# Shaping a nanobody against a family 104 glycoside hydrolase

The target is a glycoside hydrolase family 104 protein from Myxococcota, possibly a single domain of it. The site comprises a short strand with neighboring loops and part of a helix. All structures and outcomes here are computed from models of the complex, not measured.

Target sequence: MNRFFLFAIATIAAATGCAGASDAPPDEPIDETSSAATGPTCSATRASGAVNRYQKALHDSIAYAEGTEGRGKDGYNIGFAYKTFSSCGRHPNVNTCSGRLCSTAAGRYQFLKRTWDSTARGIGASTFEPENQEKGAAYLISRVRRVSVPTNRAMTASEFSNAMSKLSYEWASLPPGRYGQPVRTHSQMRTDYCRNVGGC

Starting nanobody: EVQLVESGGGLVQPGGSLRLSCVGSGRLTGATSTGWYRQAPGQEPEFLARISKSGSTNYADSVKGRFTISRDLAKSTVYLQMDYLKPEDTAVYYCNAAWFGGDISAWGQGTQVTVSS

In silico complex, binder last:
């Protein structure tokens, strides 16, 4: 049972405002065609200079854990349950169900809609293109989860273990697992990271 | 691993009452809301009632005054008390829980309610 049902839980990304949460259930899934004509088509290629190679190695390991790495446009066009979307002009905001669990998670790092909205504000993003998804992941790692990623070397084993613990609040697939979803083991994550970073 | 399990359905005469229960085997703690829907054969799902994290309730007009949602947080359970039942209340009743304004939600398997003389 190594197939992950992925969802990112951004427990803190909700706005700090006191706007009353709707007591009504979520609306029906957004019609995917409503946004397809208004922005750039998704790409597998991240824009140059979005993150340095040490940051990239960590991001790639998160995509590995979320199961989006190598799917569709290298995860950038992947919604919940591996459904695809075509426009990266905005977060698709499609509520997709796998069995009895439903989620708006989208992109290489499975951003929930509310998480993306607050993240996009924090990084000044106007689209959901690969470059902005990369900036968004970096923002969640450093600013929201307070993980420092070295800019000139690989993380040590203890730094990486601490990062997994903190980031597991953001991504359900990371060890030790906070949300009762399938998770990668610490060993699987470390092996993948060390491959991505060129050796540990 | 949130799983929602409904119970309390069955056969009842018109004018009768039933109380449905929805038990969360994971956490209902932290849910933005928990609520009830129903679906009759060949029809769209219908929202019935929802209770928010703060305890605020919301009802569909079709059931106001007859149905009451409540909860027991210690038991991770949400209830739907259904009074003055009519044949048109016949449906499968589903529990739903939502987090993060609905960005994540979960459904139970459903329980059959049949109102027939």

Numbering runs sequentially along each chain, without an antibody scheme, and residues belong to the nanobody unless marked as the target's.

Initially, Asp103 and Ser105 in the third binding loop, CDR3, and framework Trp107 pair backbone to backbone with target Thr104, Cys102 and Arg100, respectively. CDR2 and nearby framework residues rest against target Asp23 to Pro25. Each design is built on, and compared with, the incumbent, the best design so far.

## CDR1 and the base of CDR3

Design 1 changes arginine 27 to proline in CDR1 and alanine 98 to leucine in CDR3. Arg27 has no lasting target contact, and Ala98 grazes target Pro26. The design ranks higher and becomes the incumbent. Neither new residue makes a steady contact, but the nanobody shifts, and Arg50 loses its hydrogen bond to target Asp23 and its packing against target Ala24. The contacts do not explain the gain.

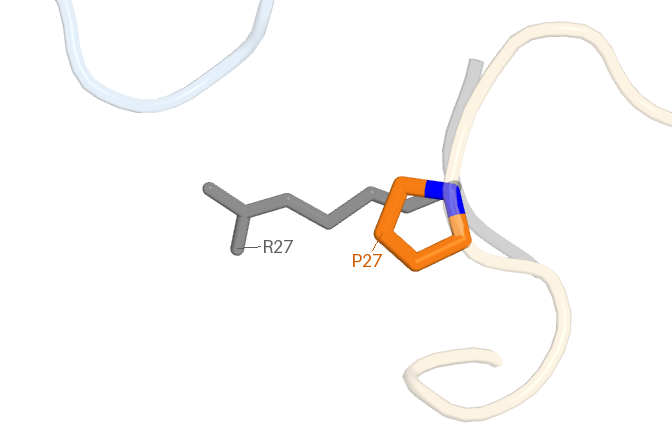
Arginine 27 to proline, with the old side chain gray and the new one orange; target residues, blue in close-ups, are too distant to appear here. Dashes in these pictures mark polar contacts in a single prediction; the text goes by what most predictions agree on, which may be fewer bonds.

## CDR3 along the target strand and helix

Design 2 changes glycine 102 to proline, aspartate 103 to isoleucine and serine 105 to phenylalanine. Gly102 brushes target Asn95, and Ser105 pairs with target Cys102. Asp103 hydrogen-bonds to target Thr104 and the backbone of target Arg114, while packing against both and against target Leu112 and Lys113. The edits are predicted to destabilize the complex greatly. No reliable binding orientation emerges, possibly because isoleucine cannot replace the carboxylate's hydrogen bonds.

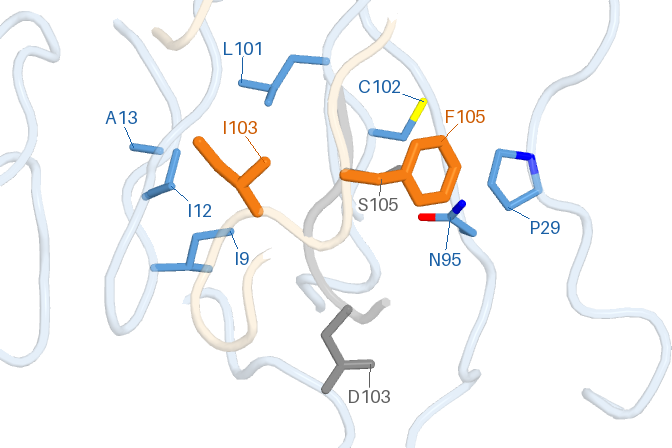
Aspartate 103 to isoleucine and serine 105 to phenylalanine, overlaid on the earlier pose near target Asn95 and Cys102.

Design 3 changes phenylalanine 100 to leucine, glycine 102 to isoleucine and serine 105 to tyrosine. Phe100 lies against target Leu112, and its backbone hydrogen-bonds to target Arg114; the other two meet target Asn95 and Cys102. This design ranks far lower and cannot be placed with confidence. Losing an aromatic ring and a flexible glycine may both contribute.

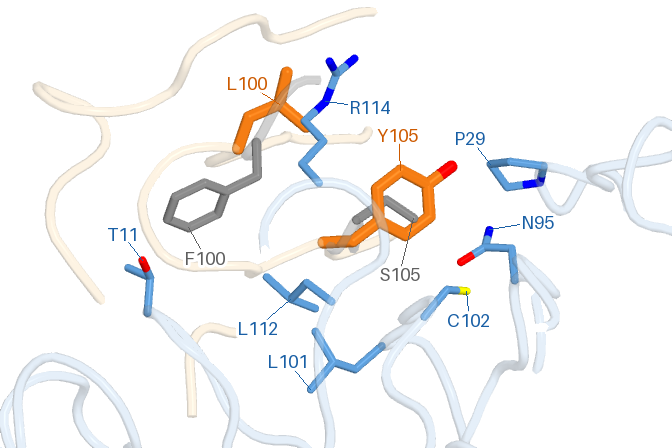
Serine 105 to tyrosine and phenylalanine 100 to leucine, on the earlier pose beside target Cys102, Leu112 and Arg114.

Design 4 changes phenylalanine 100 to aspartate, glycine 101 to aspartate and aspartate 103 to asparagine. All three original residues hydrogen-bond to target Arg114, the first two through their backbones. Strong destabilization is predicted, and the pose is unresolved. Adding acids near an arginine apparently cannot offset what these edits remove.

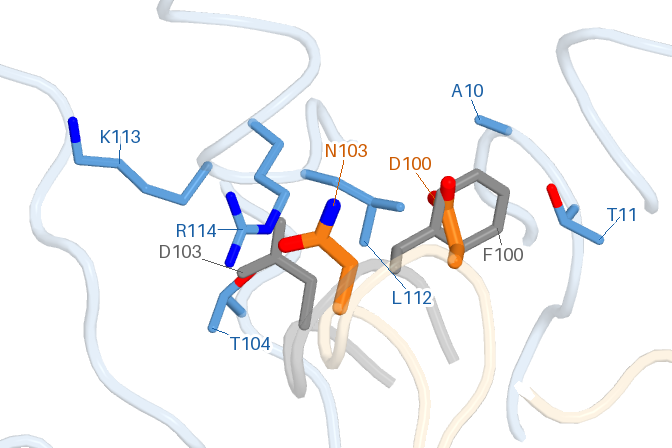
Aspartate 103 to asparagine and phenylalanine 100 to aspartate, on the earlier pose near target Thr104 and Arg114.

Design 5 changes phenylalanine 100 to leucine, aspartate 103 to tyrosine and isoleucine 104 to leucine. Each original residue touches target Leu112, and Ile104 also reaches target Ile9. The result ranks far below the incumbent, with no dependable pose. All the replacements offer hydrophobic surface, which suggests that shape and polar bonds also matter here.

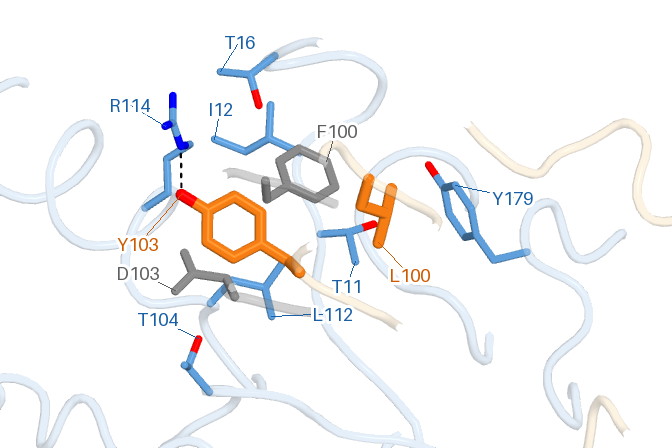
Aspartate 103 to tyrosine and phenylalanine 100 to leucine, with target Thr104, Leu112 and Arg114.

Design 6 changes glycine 101 to arginine and serine 105 to lysine, where the backbone bonds to target Arg114 and Cys102. The pair is predicted to destabilize the complex severely, and its placement is uncertain. A plausible cause is repulsion from the positive charges of target Arg100, Lys113 and Arg114.

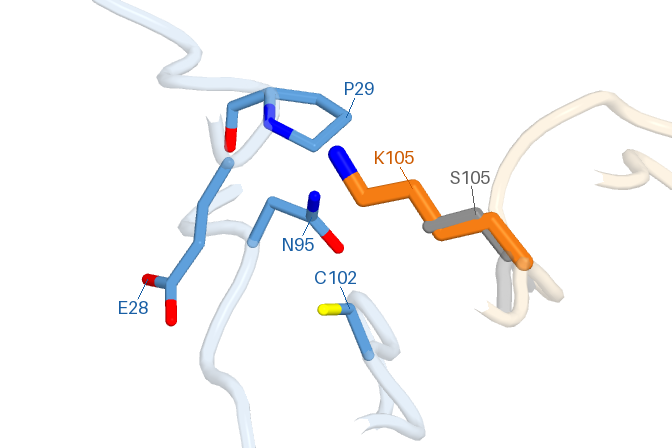
Serine 105 to lysine, on the earlier pose near target Glu28, Asn95 and Cys102.

Design 7 changes aspartate 103 to tyrosine, isoleucine 104 to phenylalanine and serine 105 to threonine. This stretch follows target Cys102 to Thr104 and covers target Leu112. The design ranks much lower, without a trustworthy pose. Two new rings may crowd the paired backbones just as the carboxylate is lost.

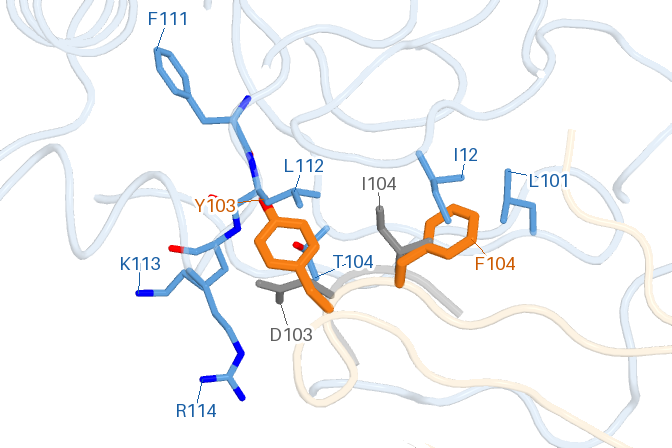
Aspartate 103 to tyrosine and isoleucine 104 to phenylalanine, on the earlier pose beside target Thr104 and Leu112.

Design 8 changes phenylalanine 100 to tyrosine, glycine 101 to alanine and glycine 102 to aspartate, in the segment touching target Leu112, Arg114 and Asn95. A large loss of stability is predicted, and the docking is unclear. Glycine permits backbone angles that other residues resist, so the loop may need one or both glycines to turn.

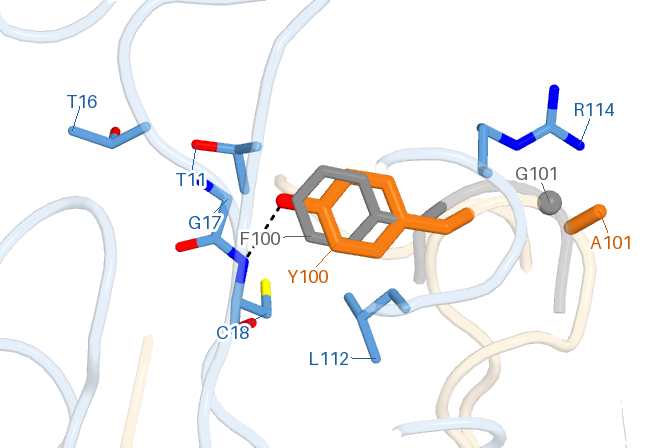
Phenylalanine 100 to tyrosine and glycine 101 to alanine, with target Thr11, Leu112 and Arg114.

Design 9 changes glycine 101 to tyrosine, aspartate 103 to isoleucine and alanine 106 to glutamine. Gly101 and Asp103 bond to target Arg114, while Ala106 skims target Arg100 and Leu101. It ranks far lower and finds no convincing orientation, perhaps because two partners of target Arg114 change together.

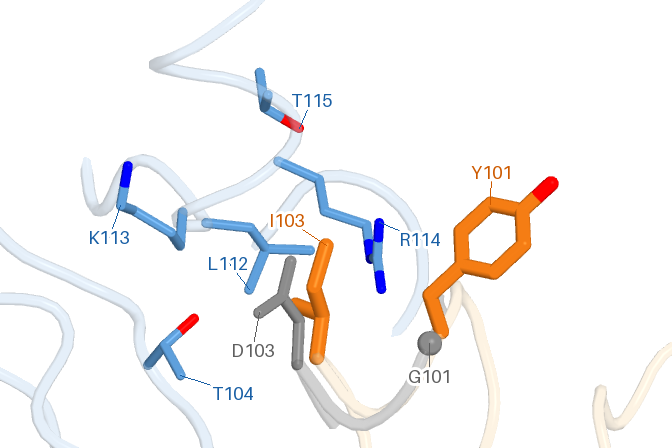
Aspartate 103 to isoleucine and glycine 101 to tyrosine, on the earlier pose near target Thr104, Lys113 and Arg114.

Design 10 changes phenylalanine 100 to isoleucine, glycine 101 to arginine and serine 105 to aspartate. The first two positions bond to target Arg114, the third to target Cys102. The edits are predicted to destabilize the complex sharply. Their contacts cannot be assigned, although an arginine near target Arg114 could be repelled.

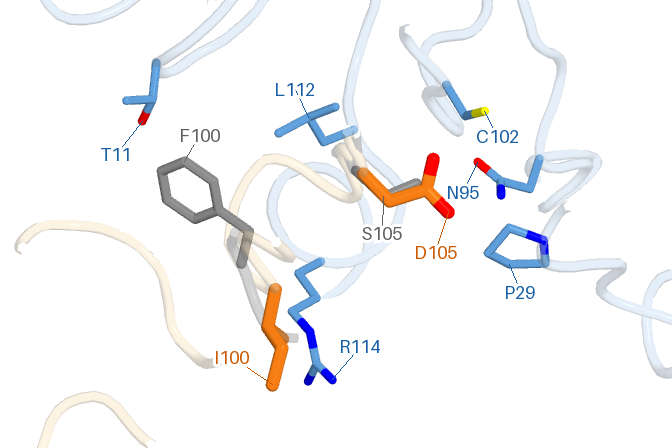
Phenylalanine 100 to isoleucine and serine 105 to aspartate, on the earlier pose beside target Cys102 and Leu112.

Design 11 changes glycine 102 to asparagine and alanine 106 to glutamate, at positions that only graze target Asn95, Arg100 and Leu101. It ranks far lower. In the shifted complex, Asn102 has no steady partner, Glu106 merely brushes target Arg100, and Phe100 loses its backbone bond to target Arg114. Lightly contacting residues may thus help position their neighbors.

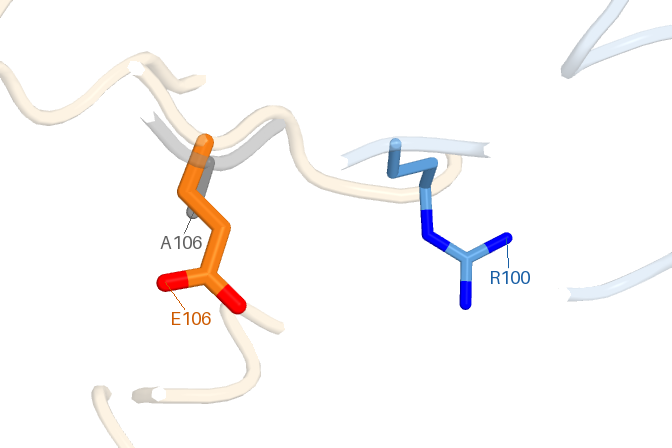
Alanine 106 to glutamate beside target Arg100, with the old binder overlaid on the new pose.

Design 12 changes isoleucine 104 to valine, serine 105 to proline and alanine 106 to valine. The originals meet target Ile9, Leu112 and Arg100 to Cys102. The prediction is a much less stable complex of uncertain geometry. Proline lacks an amide hydrogen and probably disrupts the backbone pairing. Design 1 remains the incumbent.

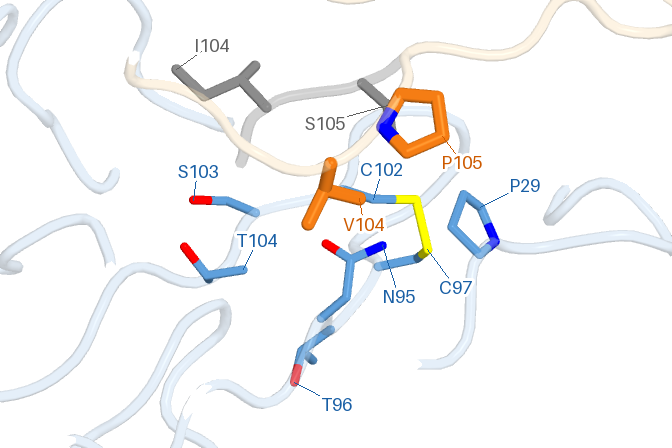
Isoleucine 104 to valine and serine 105 to proline, on the earlier pose along target Cys102, Ser103 and Thr104.

## CDR1 and CDR2

Design 13 changes threonine 29 to phenylalanine and threonine 32 to asparagine in CDR1, and serine 52 to lysine in CDR2. None consistently touches the target in the incumbent. The edits are predicted to stabilize the complex, and all are carried forward. The pose moves, but the new residues gain no steady contacts that would explain the improvement.

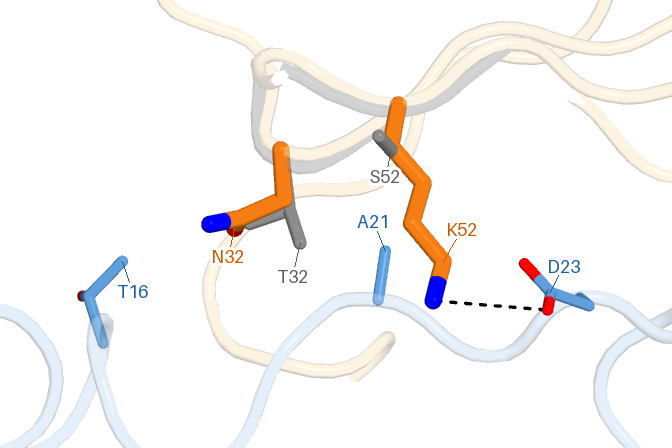
Threonine 32 to asparagine and serine 52 to lysine, in the new pose with target Thr16, Ala21 and Asp23.

## The flanks of CDR3, with CDR1

Design 14 changes phenylalanine 100 to isoleucine and alanine 106 to aspartate. Phe100 now makes only its backbone bond to target Arg114, and Ala106 still skims target Arg100 and Leu101. The design ranks far lower, with no reliable placement. A branched side chain at 100 or a charge at 106 may disturb the loop.

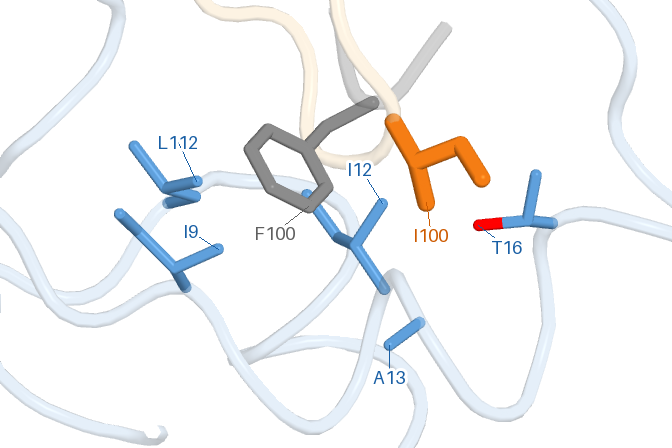
Phenylalanine 100 to isoleucine, on the earlier pose near target Ile9, Ile12 and Leu112.

Design 15 changes serine 33 to proline in CDR1, leucine 98 to alanine and phenylalanine 100 to tryptophan. Of the three, only Phe100 has a steady contact, with target Arg114. This design ranks higher and becomes the incumbent. In the shifted pose, Trp100 keeps that bond and packs against target Ile12, while Pro33 and Ala98 have no lasting partners. The larger ring plausibly reaches more hydrophobic surface, though its contribution is not isolated.

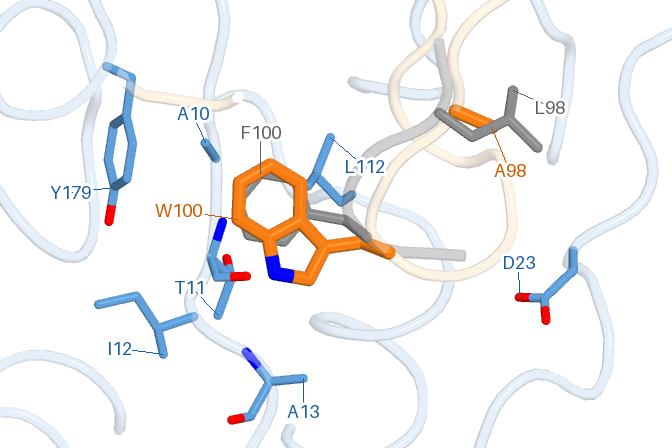
Phenylalanine 100 to tryptophan and leucine 98 to alanine, with target Ile12, Leu112 and Tyr179.

Design 16 changes proline 27 to aspartate, serine 105 to phenylalanine and alanine 106 to valine. Pro27 now rests on target Tyr179 and Gly180, Ser105 pairs with target Cys102, and Ala106 grazes target Arg100 and Leu101. The design ranks lower and is set aside. Phe105 keeps the pairing and packs against target Pro25, Asn95 and Cys102, and Val106 meets target Leu101. As the pose shifts, Arg50 gains a salt bridge to target Asp27, and Gly102 a backbone bond to target Asn95. However, nanobody position 27 loses its contacts and Trp100 its bond to target Arg114, losses that may outweigh the gains.

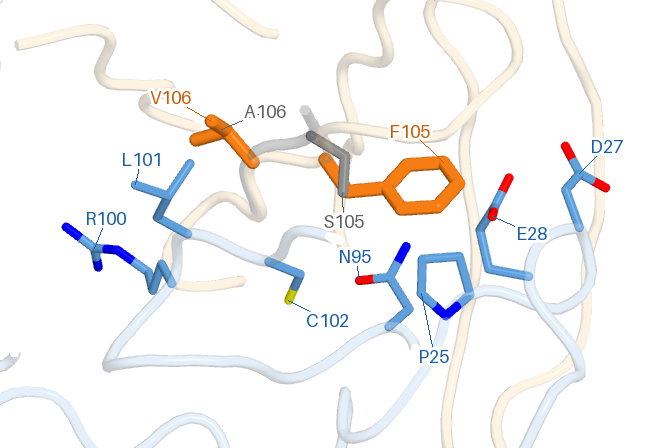
Serine 105 to phenylalanine and alanine 106 to valine, in the new pose with target Pro25, Asn95, Leu101 and Cys102.

## The whole interface

Design 15 is the best overall and ranks far higher than the start. It carries Pro27, Phe29, Asn32, Pro33, Lys52 and Trp100, with alanine restored at 98.

Final nanobody: EVQLVESGGGLVQPGGSLRLSCVGSGPLFGANPTGWYRQAPGQEPEFLARIKKSGSTNYADSVKGRFTISRDLAKSTVYLQMDYLKPEDTAVYYCNAAWWGGDISAWGQGTQVTVSS

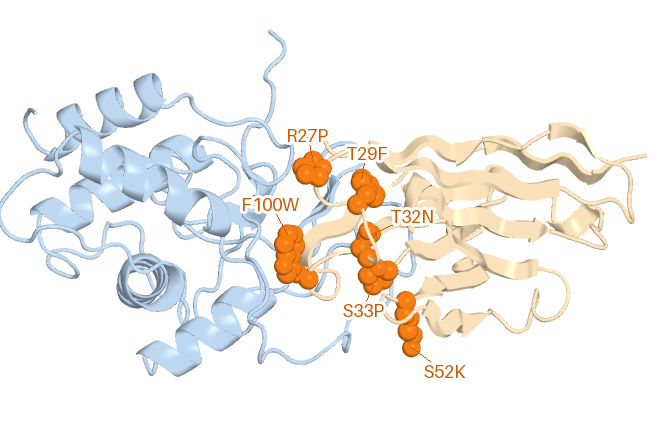
The final complex, with the target pale blue, the nanobody pale orange and side chains that differ from the start as orange spheres.

The predictions favor a binder whose positions 103, 105 and 107 pair with the target backbone. Around this pairing, they favor aspartate at 103 for hydrogen bonds to target Thr104, Lys113 and Arg114, isoleucine at 104 against target Ser103 and Leu112, and tryptophan at 100 against target Ile12. Nonpolar Pro27 and Leu28 cover target Tyr179, while Glu1 bonds to the backbone of target Gly180.

The predictions also favor keeping glycines at 101 and 102 and small residues at 105 and 106. Proline in the paired strand, added charges in CDR3 and replacements for Asp103 are best avoided. Because the edits all come in groups, each of these preferences remains an inference.